# Designing a minibinder against nucleic acid binding protein 2

This site on nucleic acid binding protein 2, from Sarcopterygii, poses a problem of mixed chemistry. Its strands and loops place nonpolar side chains and glycines beside both acidic and basic groups, and a binder has to accommodate them together.

Target sequence: LLKMTTETFVKDIKPGLKNLNVIFIVLETEQRNISKTKDGHEVRTCKVADKTGSINISVWDDIGSLIQPGDIIRLTKGYASVFKGCLTLYTGRGGDLQKIGE

Starting binder, 94 residues: GSSISYIKEYANNLRLRIFIFYINQLIKELKKAKKDGDKGKKKKKKKKALKKLLKKIAKVARKVLKRIEKKTKNKKMVKKLKKLIKEAEKLLKD

Predicted complex (target, then binder):
């Protein structure tokens, strides 16, 4: 039910947008270049897509290890920023990244 | 357990529906873009982007099918997704 309301399409995501709610198919996951935040959390970059385009998403810790190509994931209260020249989504404060269709 | 089995089947059906929806929509958009031809740099760039996106999603859908076929009882959705993937691949050759 909530899956059809207020969704933002990938094509409409711009740097600086906040409070994004998006559903994606996972295309690729980064397995080798896992980075750490200033707080020491492990971060992986995944490439995800909907019917309008593809975009990177930065995923944290244990959720990152559970995501694989073909999974459906839903981001709530996400924000968009440019990282290393690529528009990238992040989970914002109070947000969540959930695996659906599992 | 039966509750776990129900949750897994529901999740697999949702996954299949999303792939079917996204691939079907991309096929429709690419067919429309091909009908319009390559008139102008903007339309040609949009058609190329549609092809790239459809190719990536169809490839992942095929991988998902290989994992799900043995586990799901929803043979109708599997057949529908297989048909859409084949249609997408044919359209991408043109």
């Amino acid at each position: 039910l909530l899956k059809m309301t207020t969704e933002t399409f990938v094509k409409d995501i711009k740097p600086g947008l906040k409070n994004l709610n998006v559903i994606f198919i996972v295309l690729e996951t980064e397995q080798r270049n896992i980075s750490k935040t200033k707080d020491g959390h492990e971060v992986r970059t995944c490439k995800v897509a909907d019917k309008t385009g593809s975009i990177n998403i930065s995923v944290w810790d244990d959720i990152g290890s559970l995501i694989q190509p073909g999974d459906i994931i839903r981001l709530t209260k996400g924000y968009a920023s440019v990282f290393k020249g690529c528009l990238t989504l992040y989970t914002g404060r109070g947000g969540d990244l959930q695996k659906i269709g599992e | 357990g039966s509750s776990i089995s129900y949750i897994k089947e529901y999740a697999n059906n949702l996954r299949l529906r999303i792939f079917i929806f996204y691939i079907n929509q991309l096929i429709k958009e690419l067919k429309k873009a091909k009908k319009d031809g390559d008139k102008g740099k903007k339309k040609k760039k949009k058609k190329k982007a549609l092809k790239k996106l459809l190719k990536k999603i169809a490839k992942v859908a095929r991988k998902v099918l290989k994992r799900i076929e043995k586990k799901t009882k929803n043979k109708k959705m599997v057949k529908k997704l297989k048909k859409l993937i084949k249609e997408a691949e044919k359209l991408l050759k043109d």

All structures and binding outcomes here are computed predictions, not measurements from an assay.

The binder meets the target through two helices. Each design is made from the parent sequence, meaning the best one so far, and is compared with it. Target residues are always introduced as such, and all others belong to the binder.

## Helix 2 around target L27

Q: Is K56E predicted to improve on the starting sequence?

A: Yes, it is a predicted improvement. K56 rests against target L27 but brings its positive charge near target K47. E56 keeps the packing and turns that repulsion into a salt bridge, which apparently outweighs new like-charge approaches of E56 to target E28 and K52 to target K47. K56E is carried forward.

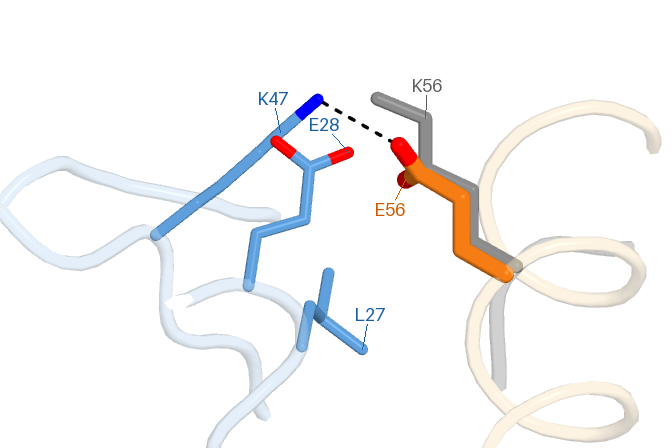
K56E beside target L27, E28 and K47, with the old side chain gray, the new one orange and target residues blue. Throughout, dashed lines are the polar contacts of just the one model drawn; the discussion ignores those that don't recur across predictions.

Q: Does V60W leave the predicted affinity intact?

A: No, predicted affinity drops sharply. V60 fits against target L27, P69 and G70, whereas the variant has no reliable bound arrangement. The space between helix and target is probably too small for an indole ring.

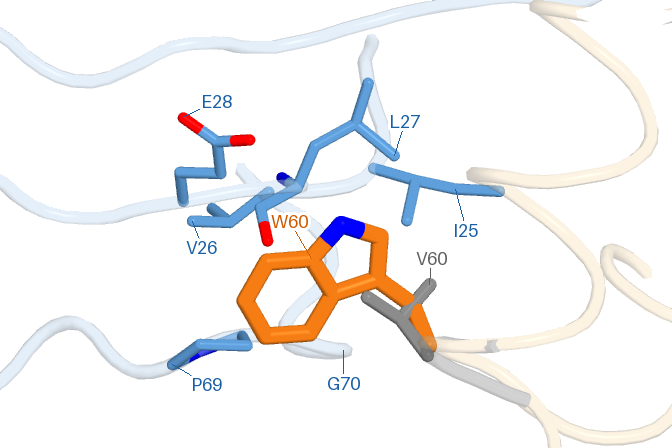
V60W laid onto the parent's pose, with target I25, V26, L27, E28, P69 and G70.

## Helix 1 across target I25 and I72

Q: Does L14F/F19I/L26Q/K52Q help or hurt modelled binding?

A: It hurts modelled binding badly. F14 reaches target I72 as well as I100, but I19 keeps target I25 while losing target G70. Q26 hydrogen-bonds to the backbone of target K51, and Q52 removes a positive charge near target K47. Losing the ring at position 19 may outweigh these gains, though no substitution is isolated here.

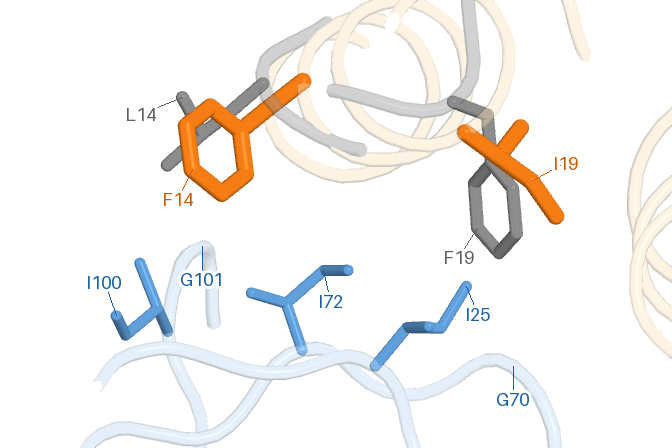
L14F and F19I with target I25, G70, I72, I100 and G101.

Q: How should R15L/L26I rank against the parent sequence?

A: Above it, in predicted binding. R15 forms a salt bridge with target E102, while L15 lies against target I72, G101 and E102. I26 settles against target K51, which L26 only grazes. Nearby, F19 gains target I72, and Y22 gains a hydrogen bond to the backbone of target I23. Closer packing plausibly repays the lost salt bridge, although the credit cannot be divided. Both substitutions are carried forward.

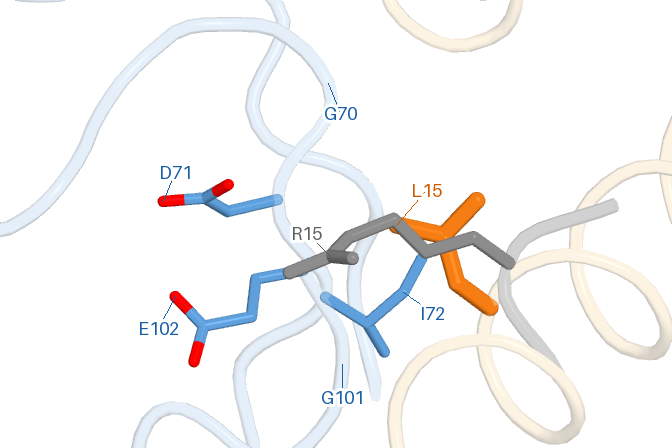
R15L with target G70, D71, I72, G101 and E102.

Q: Is F19Q expected to be an improvement?

A: No, it is predicted to be a large step backward. F19 covers target I25, G70 and I72. Q19 retains target I25 and hydrogen-bonds to the backbone of target G70, but loses target I72, while L15 loses target G101 and E102. A polar bond seems a poor replacement for the ring's broad nonpolar face.

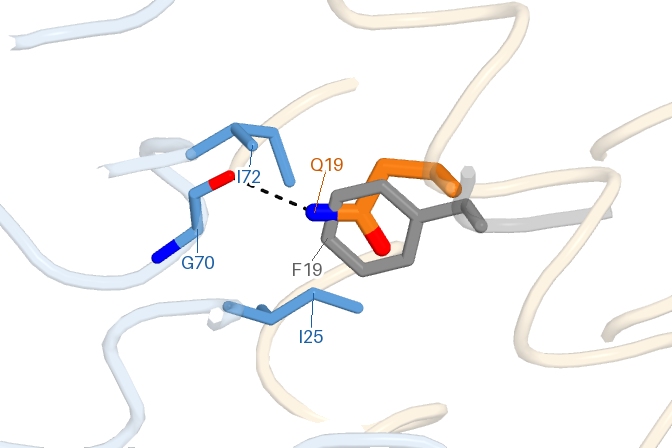
F19Q with target I25, G70 and I72.

Q: Does computed affinity survive A11R/L15K/I18M/Y22G?

A: No, computed affinity falls steeply, and the binder cannot be placed with confidence. In the parent sequence, A11 skims the target's end, L15 and I18 share target I72, and Y22 lies over target I25, D50 and K51. Glycine removes that ring and tends to weaken helices, while the lysine adds charge to a packed position. Any of the substitutions could contribute.

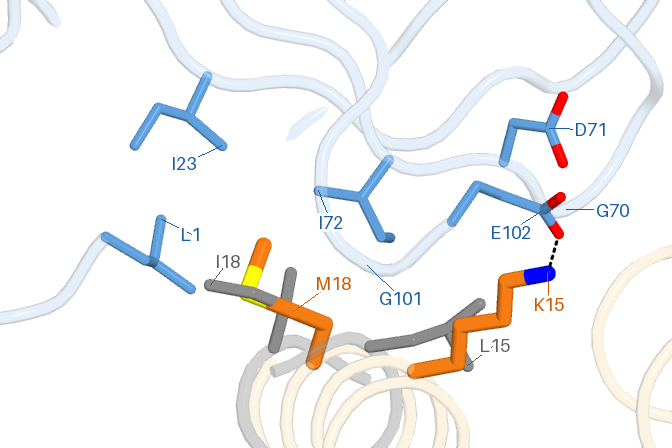
L15K and I18M with target L1, I23, G70, D71, I72, G101 and E102.

## Both helices between target I25 and the K51 loop

Q: Is A11Q/Y22N/I26Q/L53Y likely to help or hurt?

A: It is predicted to hurt greatly, leaving no dependable model of the complex. Y22, I26 and L53 all contact target K51 in the parent sequence. Lysine has a long hydrocarbon stem, so replacing its neighbors with polar amides and a bulkier ring may spoil the packing around it. The individual effects, including that of A11Q, are unresolved.

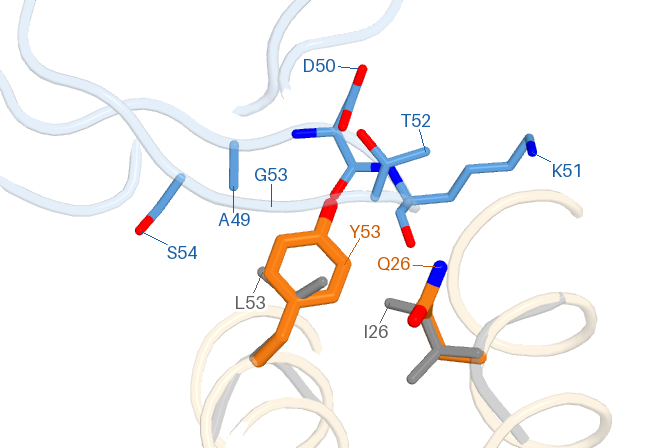
L53Y and I26Q laid onto the parent's pose, with target A49 through S54.

Q: Where does F19W/E56V rank relative to the parent sequence?

A: Far below it in modelled binding. W19 hydrogen-bonds to the backbone of target G70 but loses target I72, and I18 loses target I25. V56 still touches target L27 but cannot form the salt bridge with target K47. An oversized ring and the missing charge are both plausible causes.

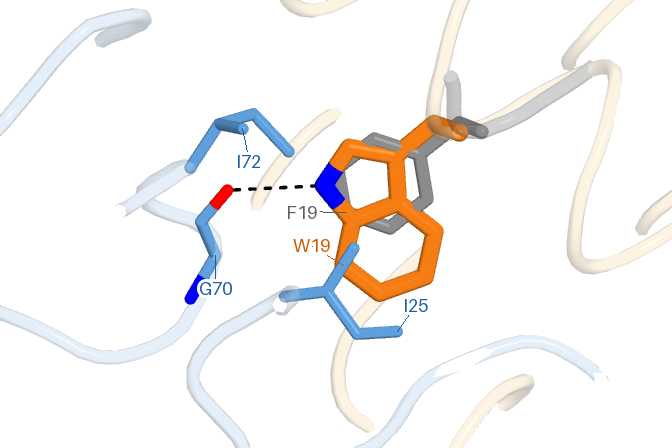
F19W with target I25, G70 and I72.

Q: Does I57V improve predicted binding?

A: No, the prediction is much worse. I57, on helix 2, reaches target I25 and A49, whereas V57 only brushes them and target L27. Valine is just one carbon smaller, which suggests that this position needs isoleucine's full reach to fill the gap.

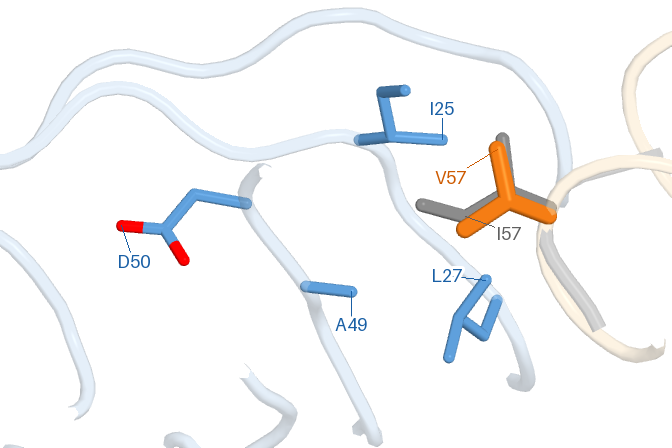
I57V with target I25, L27, A49 and D50.

Q: Does L15E/Y22P preserve the expected affinity?

A: No, expected affinity drops heavily, with no trustworthy binding geometry. E15 would put an acid where leucine meets target I72 and the acidic target E102. P22 removes tyrosine's packing and hydrogen bond, and lacks the backbone NH that a helix relies on. Either could be damaging.

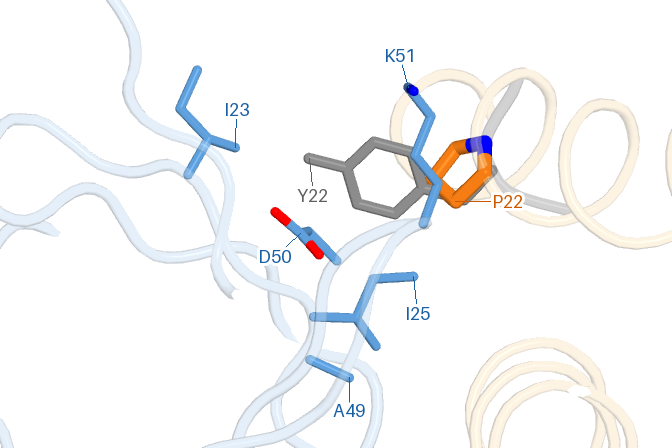
Y22P laid onto the parent's pose, with target I23, I25, A49, D50 and K51.

Q: Does F19Y/L53H help or hurt?

A: It hurts predicted binding. Y19 keeps phenylalanine's contacts and adds a hydrogen bond to the backbone of target G70. H53 bonds to the backbone of target D50 and G53 but gives up leucine's packing against target K51 and T52. I18 and I57 also lose target I25. The added hydrogen bonds apparently fail to make up for the lost packing.

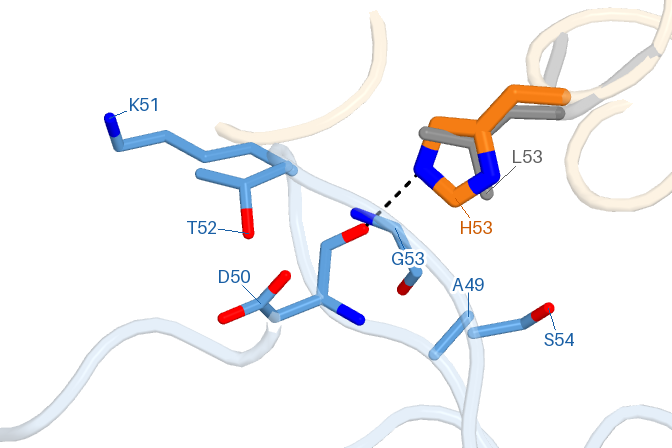
L53H with target A49 through S54.

Q: How does F21E rank against the parent sequence?

A: About level in predicted binding. F21, on helix 1, leans on target K51, and E21 forms a salt bridge with it instead. Lysine offers both a nonpolar stem and a charged tip, and from this position the two seem similarly useful. The parent sequence keeps F21.

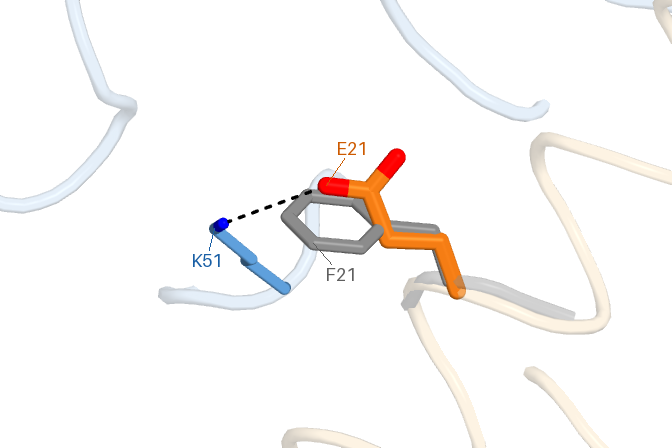
F21E with target K51.

Q: Is I26G a predicted improvement?

A: No, it is a large predicted setback. Glycine loses the contact with target K51, and the changes spread: F19 loses target I72, I57 loses target A49, and Y22 loses its bond to target I23. Missing bulk, a more flexible helix or both may loosen the interface.

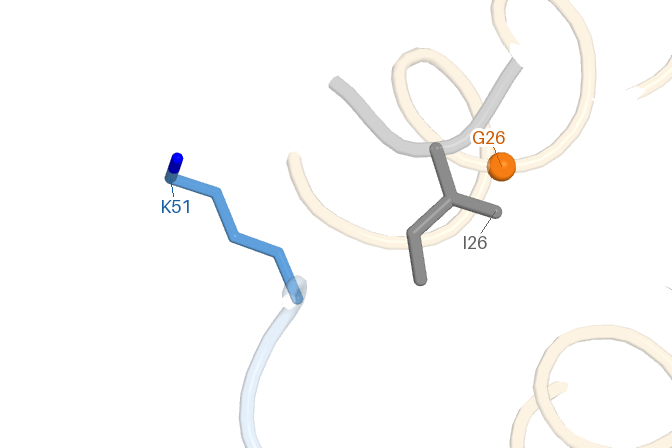
I26G with target K51.

## Along the two helices

Q: Does R17Q/E56S leave modelled affinity intact?

A: No, modelled affinity is greatly reduced, and the binder's placement becomes uncertain. R17 has no lasting target contact, whereas E56 meets target L27 and pairs with target K47. The short, neutral serine is therefore the likelier cause, although R17Q cannot be excluded.

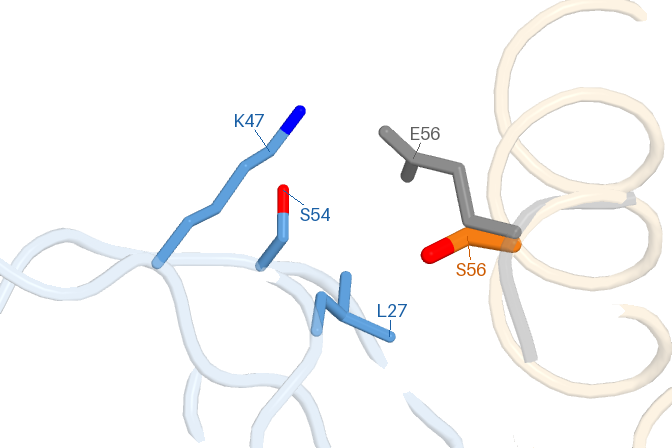
E56S laid onto the parent's pose, with target L27, K47 and S54.

Q: Does I7Q/L16W/I18T/D36A help or hurt?

A: It helps predicted binding. Positions 7, 16 and 36 make no stable target contact before or after, and T18 touches target I25 and I72 just as I18 does. A11 gains packing with target G101 and a backbone hydrogen bond with target E102, while V60 gains target P69. However, F19 loses target I72, I57 loses target I25, and R67 loses a salt bridge with target D71. These mixed changes do not clearly explain the result. All four substitutions are carried forward.

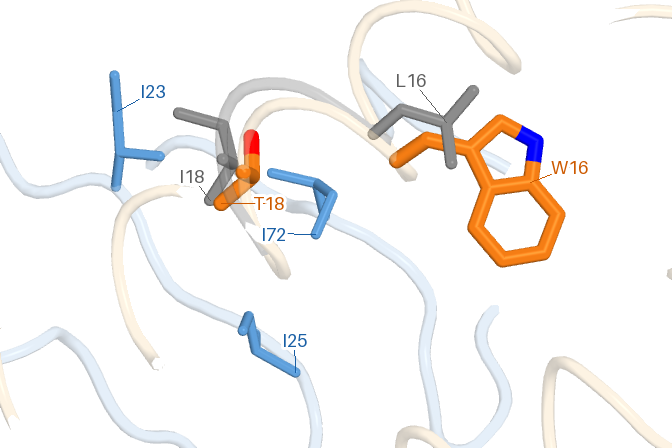
I18T and L16W with target I23, I25 and I72.

Q: Where should L53K/I57R rank against the parent sequence?

A: Far below it, by prediction, with no convincing bound structure. L53 lies along target K51, T52 and G53, and I57 meets target A49. Long cationic side chains are probably costly to bury here, especially near a target lysine.

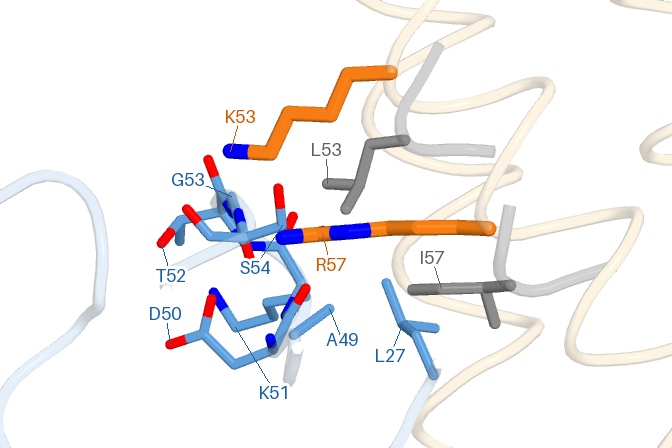
L53K and I57R laid onto the parent's pose, with target L27 and A49 through S54.

Q: Is L15K/Q25E expected to improve on the parent sequence?

A: No, it is a predicted step backward. K15 keeps target I72 and forms a salt bridge with target D71, but loses target G101 and E102. A11 loses its contacts with those same residues, and T18 loses target I25. E25 rests on target K51 as Q25 does, so the contacts point toward position 15 without proving it responsible.

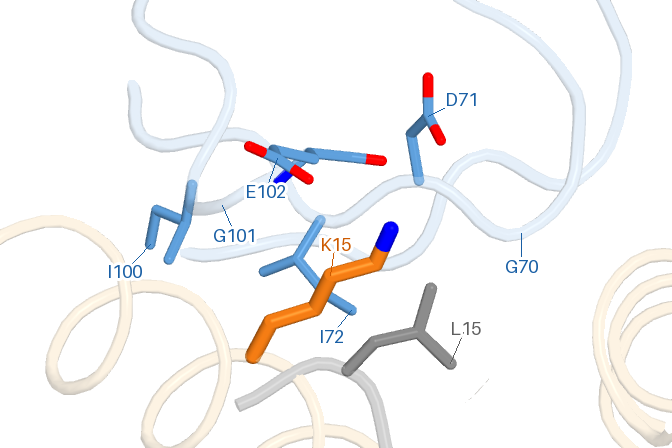
L15K with target G70, D71, I72, I100, G101 and E102.

## The whole interface

The best design carries I7Q/R15L/L16W/I18T/L26I/D36A/K56E. It is predicted to bind far better than the starting sequence, and its interface is modelled with confidence.

Final sequence: GSSISYQKEYANNLLWRTFIFYINQIIKELKKAKKAGDKGKKKKKKKKALKKLLKEIAKVARKVLKRIEKKTKNKKMVKKLKKLIKEAEKLLKD

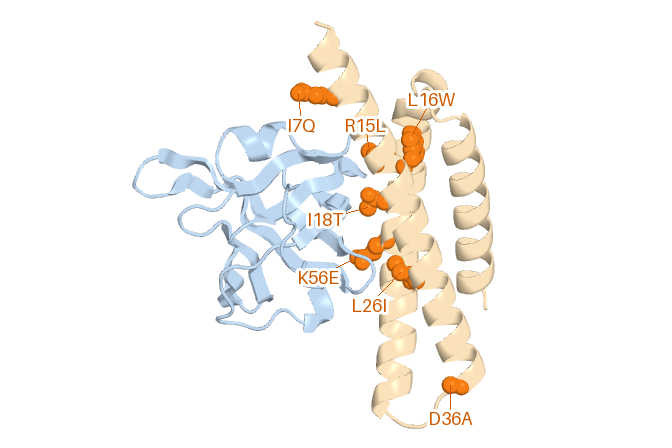
The final complex, with the target pale blue, the binder pale orange and side chains that differ from the start as orange spheres.

The predictions favor a closely fitted nonpolar face across target I25, L27 and I72 and the target's K51 loop. Single substitutions support phenylalanine at binder position 19, isoleucine at 26 and 57, and a compact valine at 60. Combined substitutions suggest, less directly, leucine at 15 and 53 and tyrosine at 22. Charge is favored at position 56, where glutamate pairs with target K47. Position 21 accepts either phenylalanine or glutamate, and position 18 accommodates threonine, at least alongside its accompanying substitutions.

The predictions argue against glycine or proline in the contacting stretch of helix 1, a shorter side chain at 57, a large ring at 60, and probably charge at 15, 53 or 57. At those packed positions, and at 19, a new hydrogen bond or salt bridge is unlikely to repay the nonpolar contact it displaces.